# Side-chain replacements in a nanobody against a peptidase C39-like domain

The target is a peptidase C39-like domain-containing protein from Erysipelotrichales.

Target sequence: MARVLNSYLFPGTSIPSADEPGYHVQTLSPDDHTQDASDTFSRRCVQNIDDGYPVFAAVDLNALYPALAHANHMVIVIGYEKNKDQITSYYIIDPYPPVQDEVHRGLKQFTAQELVRAILVNEEPAYIW

Starting nanobody (VHH): QVQLVESGGGLVQAGGSLRLSCAASGSISSIIAAGWYRQAPGKQREVVATSAGRGLTDYADSVKGRFTISRDNDKNTVDLQMNNLKPEDTADYYCRAGIYLSSGIYRDYWGQGTQVTVSS

Predicted structure:
């Protein structure tokens, strides 16, 4: 997904290094369950969203919607709320029609803990930033 | 200030039927994803049935063909029709629902439960 986005937005770039412009892929391990992973995700979300670009996060579907089965799922992070330099919640768009309604479409707000946990417990933890 | 209230539990003979109903009250825009769970004494809570939009439903193998989950977003209810009940269906039954509040915030809630007892 990052390669496709970058080819459209930044012709000639496939997967840049962390300090280059364009979309990046961050994979995670269950052994990376640290505050550092949460802080890194937070910083990258602020950077991208403030620059007008979303972050794409792979999440466990069940972790966001406990009434649904476990599945590798994708949400689009488009906003955040902060309190004293700490992100308290994220705004996401969920493109999955079964979890949408006509008024809100796929717009949802999750706490920072809820979203980061949903990324980390996914079978393939990753996000595109 | 959303509350899920279950009703319809009670004592029933094996082979009988019950309809459980879960009503969501408060400042609610819609119920999105919902389910019924149960917990028998000494056992872990297990999923019984789930429902989401676009007709997405799923059932535990032990209840397939006997139980039917349904939602009514006009009445903000999630119901579980239970047919051909067996003694092993005896449990506390809990409603769970993910809800858009009128404010636009999405939150997940549990009900307090209703007891179902199936006598042989």
């Amino acid at each position: 997904m990052a390669r496709v986005l970058n080819s459209y937005l930044f012709p000639g770039t496939s997967i840049p290094s962390a300090d280059e412009p364009g979309y990046h892929v961050q994979t995670l391990s269950p052994d990376d369950h640290t505050q550092d992973a949460s802080d890194t995700f937070s910083r990258r979300c602020v950077q991208n969203i403030d620059d007008g670009y979303p972050v794409f996060a792979a999440v466990d579907l069940n972790a966001l919607y406990p009434a649904l089965a476990h599945a590798n799922h994708m949400v689009i992070v488009i906003g955040y709320e902060k309190n004293k330099d700490q992100i308290t919640s994220y705004y996401i768009i969920d493109p999955y029609p079964p979890v949408q309604d006509e008024v809100h479409r796929g717009l949802k707000q999750f706490t920072a803990q809820e979203l980061v946990r949903a990324i980390l417990v996914n079978e393939e933890p990753a996000y595109i930033w | 200030q959303v509350q899920l209230v279950e009703s319809g539990g009670g004592l029933v003979q094996a082979g009988g039927s019950l309809r459980l109903s879960c009503a969501a009250s408060g400042s609610i825009s819609s119920i999105i994803a919902a389910g019924w769970y149960r917990q028998a004494p000494g056992k872990q809570r297990e999923v019984v049935a789930t429902s989401a939009g676009r007709g997405l439903t799923d059932y535990a193998d032990s209840v397939k063909g006997r139980f039917t989950i349904s939602r009514d977003n006009d009445k903000n209810t999630v119901d579980l029709q239970m047919n051909n009940l067996k003694p092993e269906d005896t449990a506390d039954y809990y409603c769970r629902a993910g809800i858009y509040l009128s404010s636009g915030i999405y939150r997940d809630y549990w009900g307090q439960g209703t007891q179902v007892t199936v006598s042989s």

Numbering is sequential along each chain and follows no antibody scheme. All structures and binding changes here are computed, and none has been measured.

The site consists mainly of two target stretches, Asn62 to Ala69 and Tyr96 to Phe110. The binder's CDR1 meets target Leu68, Val99 and Asp101, while CDR2 gathers around target Pro98. Framework Tyr37 hydrogen-bonds to the backbone of target Pro66. CDR3 touches that proline too, and sets two tyrosines against target Lys108.

Each variant is built on, and compared with, the best design so far, called the parent sequence.

## L101V + R107M

When L101V + R107M is applied, contact with the target is predicted to weaken. Binder position 101 makes no lasting contact as leucine or valine. Binder Arg107 grazes target Gln109, and methionine loses that touch. So small a contact change does not readily explain the result.

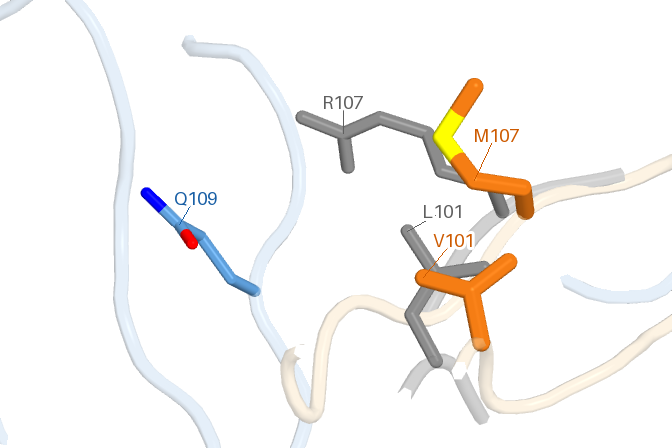
R107M and L101V near target Gln109, with old side chains gray, new ones orange and target residues blue. Dashes in these pictures mark polar contacts in a single prediction; only those that persist from model to model count as bonds in the text.

## Y100W + L101Q

After Y100W + L101Q, the binder is expected to bind far more loosely. Binder Tyr100 lies against target Asp101, His104 and Lys108, and hydrogen-bonds to Lys108 and the Leu107 backbone. The variant cannot be placed reliably. Tryptophan is larger and lacks the hydroxyl, so it may fit this polar niche poorly, though the new glutamine could also contribute.

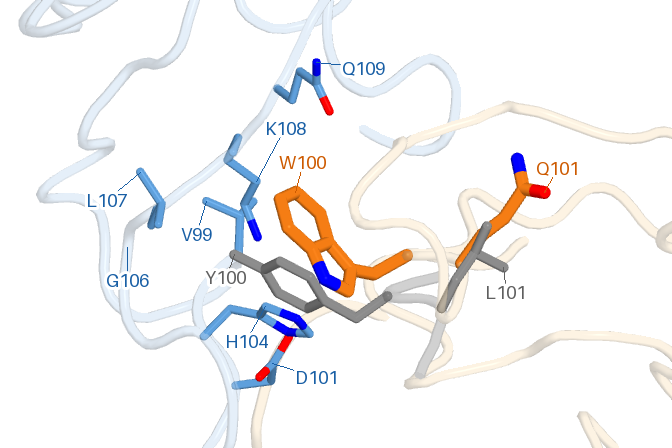
Y100W and L101Q with target Asp101, His104, Leu107 and Lys108.

## G104T + Y106A

If we introduce G104T + Y106A, what we see is much looser predicted binding. Binder Tyr106 rests against target Tyr65, Lys108 and Phe110, a surface that alanine is probably too small to cover. Binder Gly104 only brushes target His104, but threonine could restrict the loop's shape. No dependable pose emerges to separate these possibilities.

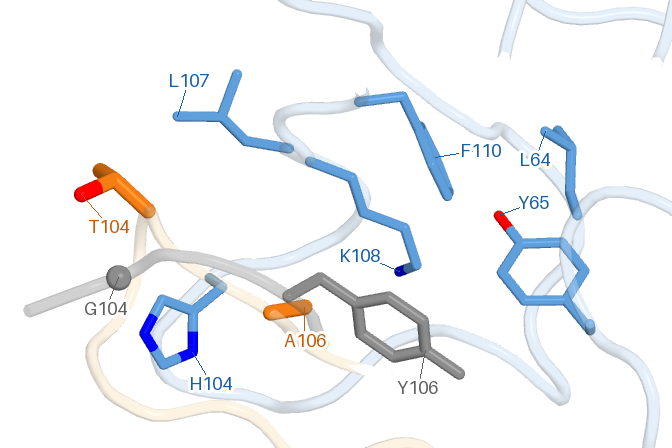
Y106A and G104T, overlaid on the parent's pose, with target Tyr65, His104, Lys108 and Phe110.

## A33S + Y100F

Assuming the binder acquires A33S + Y100F, the modelled complex is far less stable, and its geometry is uncertain. Phenylalanine keeps the ring of binder Tyr100 but cannot make side-chain hydrogen bonds. Serine adds polarity where binder Ala33 meets the nonpolar target Leu68. Either could be costly.

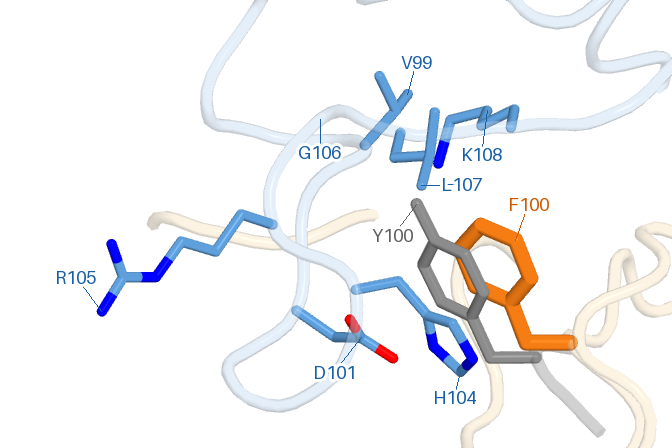
Y100F among target Asp101, His104, Leu107 and Lys108.

## S30H + Y106V

When S30H + Y106V is applied, predicted binding weakens sharply. In the parent sequence, Ser30 hydrogen-bonds to target Asp101, which the bulkier histidine may not manage. Valine probably cannot span target Tyr65 and Phe110 as binder Tyr106 does. The new contacts are too uncertain to describe.

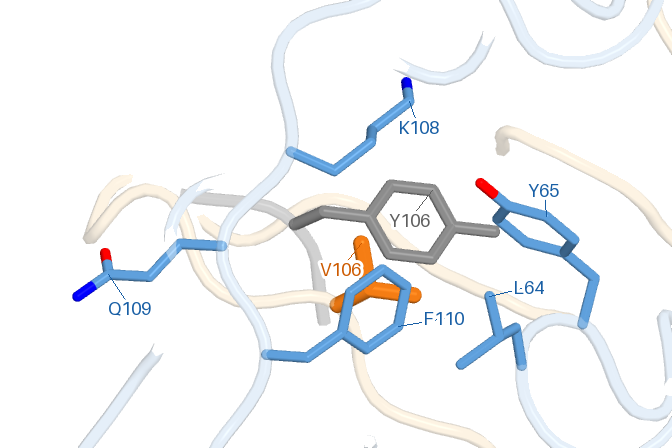
Y106V beside target Tyr65, Lys108 and Phe110.

## A34Y + T50Y

After A34Y + T50Y, the binder is predicted to bind far more tightly. Binder Thr50 touches target Ala67, whereas Tyr50 lies against Leu68 and Ala69. Binder position 34 only grazes target Ala67, before and after. Elsewhere, binder Tyr37 gains a hydrogen bond to the backbone of target Ala67, and binder Leu56 reaches target Leu68.

A broad ring plausibly covers this nonpolar loop better than threonine does, although the two replacements are not tested apart. Both enter the parent sequence.

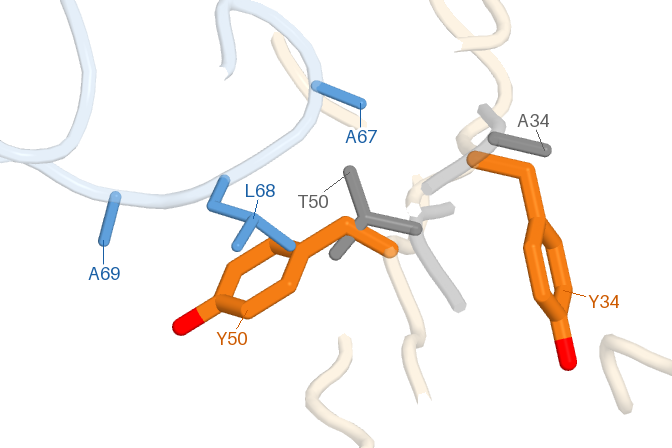
T50Y and A34Y with target Ala67, Leu68 and Ala69.

## Y34L + L56R

If we introduce Y34L + L56R, the prediction is much looser binding, with no trustworthy pose. Binder Leu56 sits against target Leu68, Tyr96 and Pro98, a largely hydrophobic patch that likely disfavors arginine's charge. Binder Tyr34 makes little contact, but its ring might support neighboring side chains.

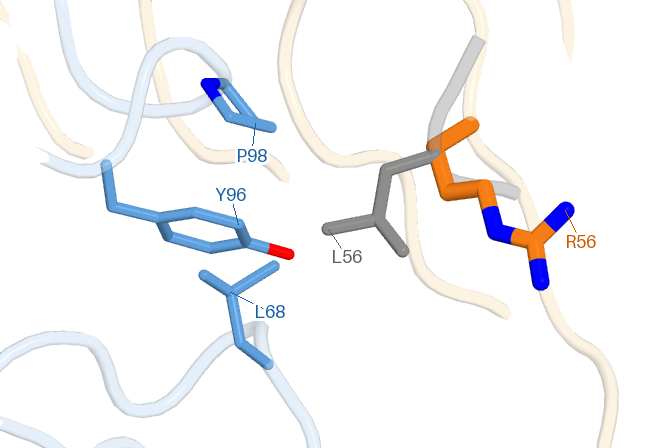
L56R with target Leu68, Tyr96 and Pro98.

## S51W + Y106F

Assuming the binder acquires S51W + Y106F, the complex is expected to be far less stable. Binder Ser51 hardly reaches target Leu68, and tryptophan there may crowd the base of CDR2. Phenylalanine removes only the hydroxyl of binder Tyr106. Without a reliable structure, we cannot tell which matters more.

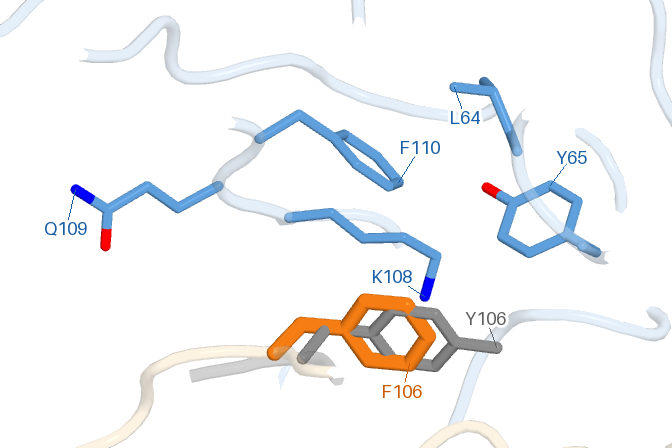
Y106F near target Tyr65, Lys108 and Phe110.

## S30R + Y100F

When S30R + Y100F is applied, the computed association weakens greatly and no clear pose remains. Arginine might seem a good partner for target Asp101, but it is much longer than the binder serine that bonds there. Phenylalanine again removes the hydroxyl of binder Tyr100. Two similar outcomes with Y100F suggest that the hydrogen bonds to target Leu107 and Lys108 matter.

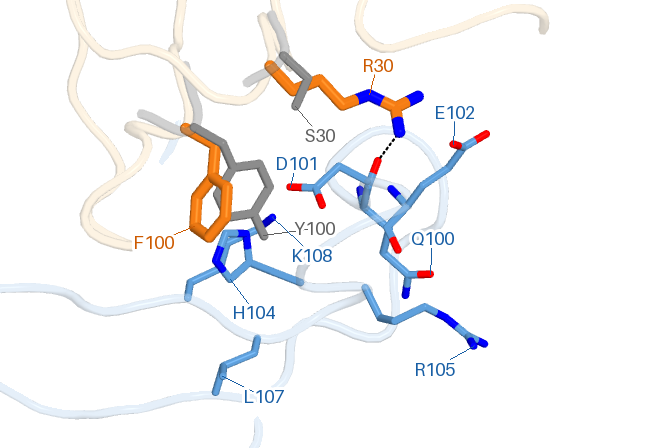
Y100F and S30R with target Asp101, His104, Leu107 and Lys108.

## Y50T + Y106F

After Y50T + Y106F, the binder is predicted to bind far more loosely, and its placement is unresolved. Y50T removes the ring covering target Leu68 and Ala69. Yet the starting design docks with Thr50, so the missing hydroxyl at binder position 106 may also count, or threonine may pair poorly with binder Tyr34.

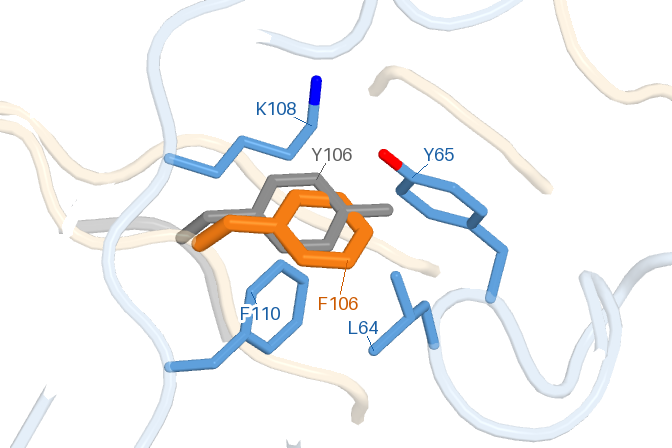
Y106F, overlaid on the parent's pose, with target Leu64, Tyr65, Lys108 and Phe110.

## S51F + R54G

If we introduce S51F + R54G, we see much looser modelled binding. Binder Arg54 lies along target Pro97 and Pro98. Glycine removes that side chain and frees the backbone, while phenylalanine adds bulk at binder position 51. Both may unsettle CDR2, but there is no credible pose to check.

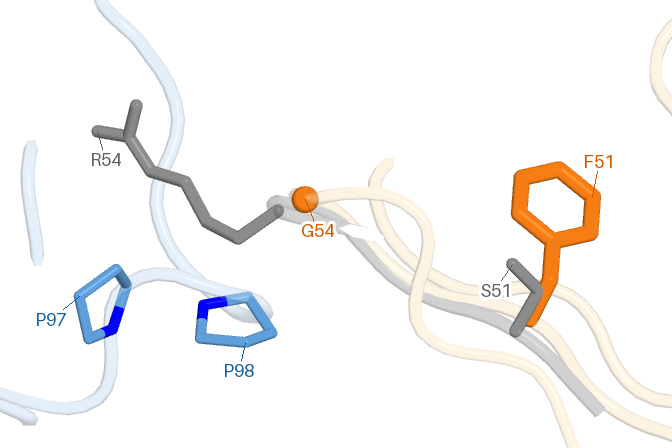
R54G and S51F with target Pro97 and Pro98.

## R96V + D108S

Assuming the binder acquires R96V + D108S, the complex is predicted to be more stable. Both positions keep their contact with target Pro66, and binder Val96 adds target Ala67. Framework Tyr37 and Trp110 now press against that proline, and Tyr37 gains a hydrogen bond to target Asn62. In exchange, binder Tyr37 loses its bond to the target Ala67 backbone, and binder Ala33 and Leu56 leave target Leu68.

Smaller, uncharged side chains may let the proline settle closer to the framework. Both replacements join the parent sequence.

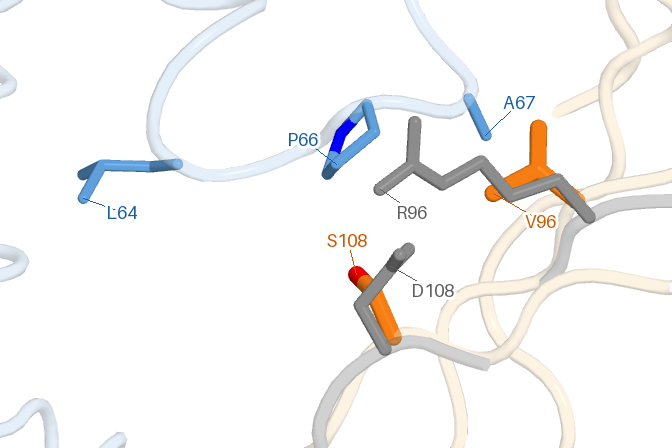
R96V and D108S with target Leu64, Pro66 and Ala67.

## A52M + S108F

When A52M + S108F is applied, contact with the target is expected to weaken severely. Binder Ala52 and Ser108 touch target Pro98 and Pro66, respectively. The variant has no well-defined pose, but larger side chains plausibly hold these rigid rings away from the binder.

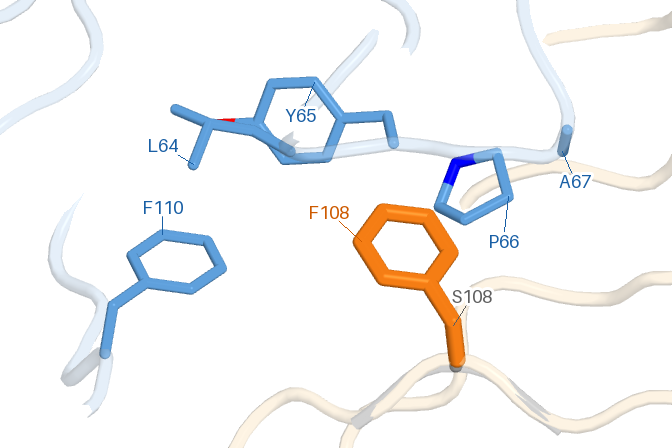
S108F, overlaid on the parent's pose, with target Tyr65, Pro66 and Phe110.

## Y50W + G53D

After Y50W + G53D, the binder is predicted to bind more loosely. Binder Trp50 still covers target Leu68 and Ala69. Binder Asp53 keeps glycine's backbone-to-backbone hydrogen bond with target Pro98 and adds packing against it. The contacts therefore do not explain the decline, though placing a charge against proline may carry a desolvation cost.

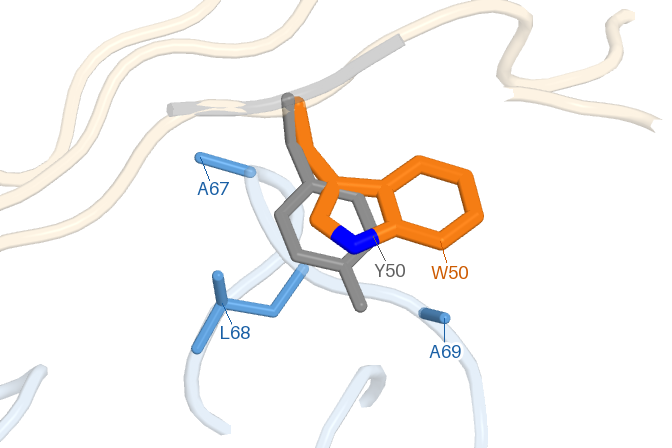
Y50W with target Ala67, Leu68 and Ala69.

## S30T + Y106E

If we introduce S30T + Y106E, computed binding is far looser, and the docking is uncertain. Threonine retains a hydroxyl that could bond to target Asp101, so glutamate is the likelier cause. Despite the nearby target Lys108, a carboxylate is probably a poor substitute for a ring against target Tyr65 and Phe110.

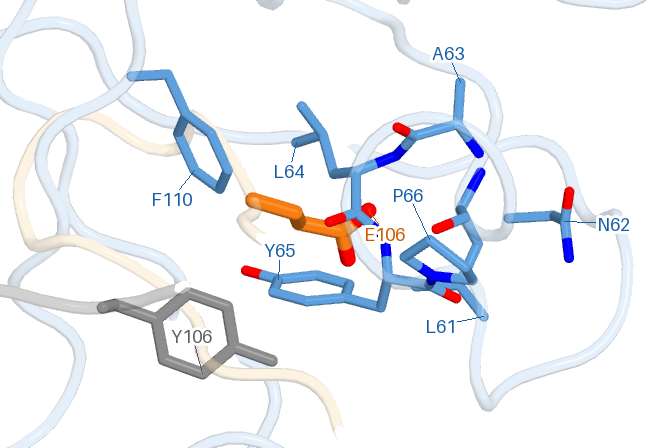
Y106E with target Leu64, Tyr65, Pro66 and Phe110.

## A52I + V96L

Assuming the binder acquires A52I + V96L, the predicted complex is far less stable, with no convincing arrangement. Binder Ala52 meets target Pro98, and binder Val96 meets target Pro66 and Ala67. Both replacements stay hydrophobic, which points to shape or size. Binder position 96 accommodates arginine in the starting design, so length alone is an unlikely explanation there.

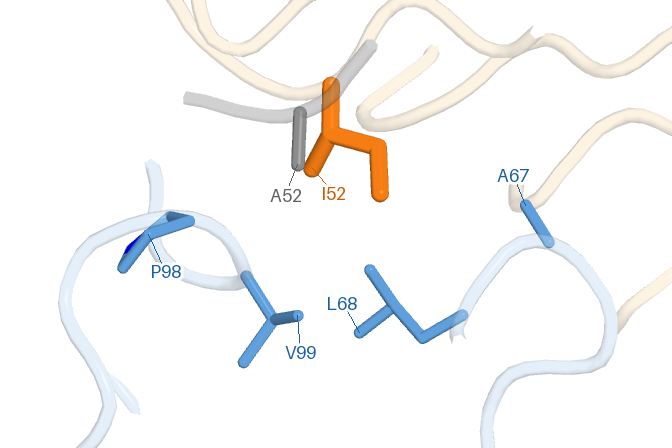
A52I with target Ala67, Leu68, Pro98 and Val99.

## What this target wants from a binder

The best design carries A34Y + T50Y + R96V + D108S. Its interface is modelled with confidence, and its predicted binding is far better than at the start.

Final sequence: QVQLVESGGGLVQAGGSLRLSCAASGSISSIIAYGWYRQAPGKQREVVAYSAGRGLTDYADSVKGRFTISRDNDKNTVDLQMNNLKPEDTADYYCVAGIYLSSGIYRSYWGQGTQVTVSS

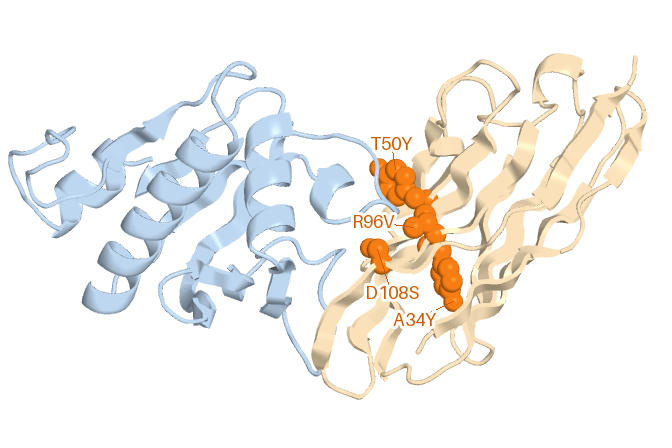
The final complex, with the target pale blue, the binder pale orange and side chains that differ from the start as orange spheres.

Because every replacement comes with a partner, preferences at single positions remain inferences. The predictions favor keeping both CDR3 contact tyrosines: Tyr100 for hydrogen bonds to target Leu107 and Lys108, and Tyr106 for packing against target Tyr65, Lys108 and Phe110. They favor binder Tyr50 over target Leu68 and Ala69, accompanied by binder Tyr34. Around target Pro66, they favor the binder's compact, uncharged Val96 and Ser108, alongside framework Tyr37 and Trp110.

The favored design also keeps binder Ala52, Gly53, Arg54 and Leu56 around target Pro98, and binder Ser30 and Ile32 against target Asp101. The predictions argue against bulk at binder positions 51, 52 and 108, new charge at 53 or 56, and replacing Tyr100 or Tyr106, even with another aromatic residue.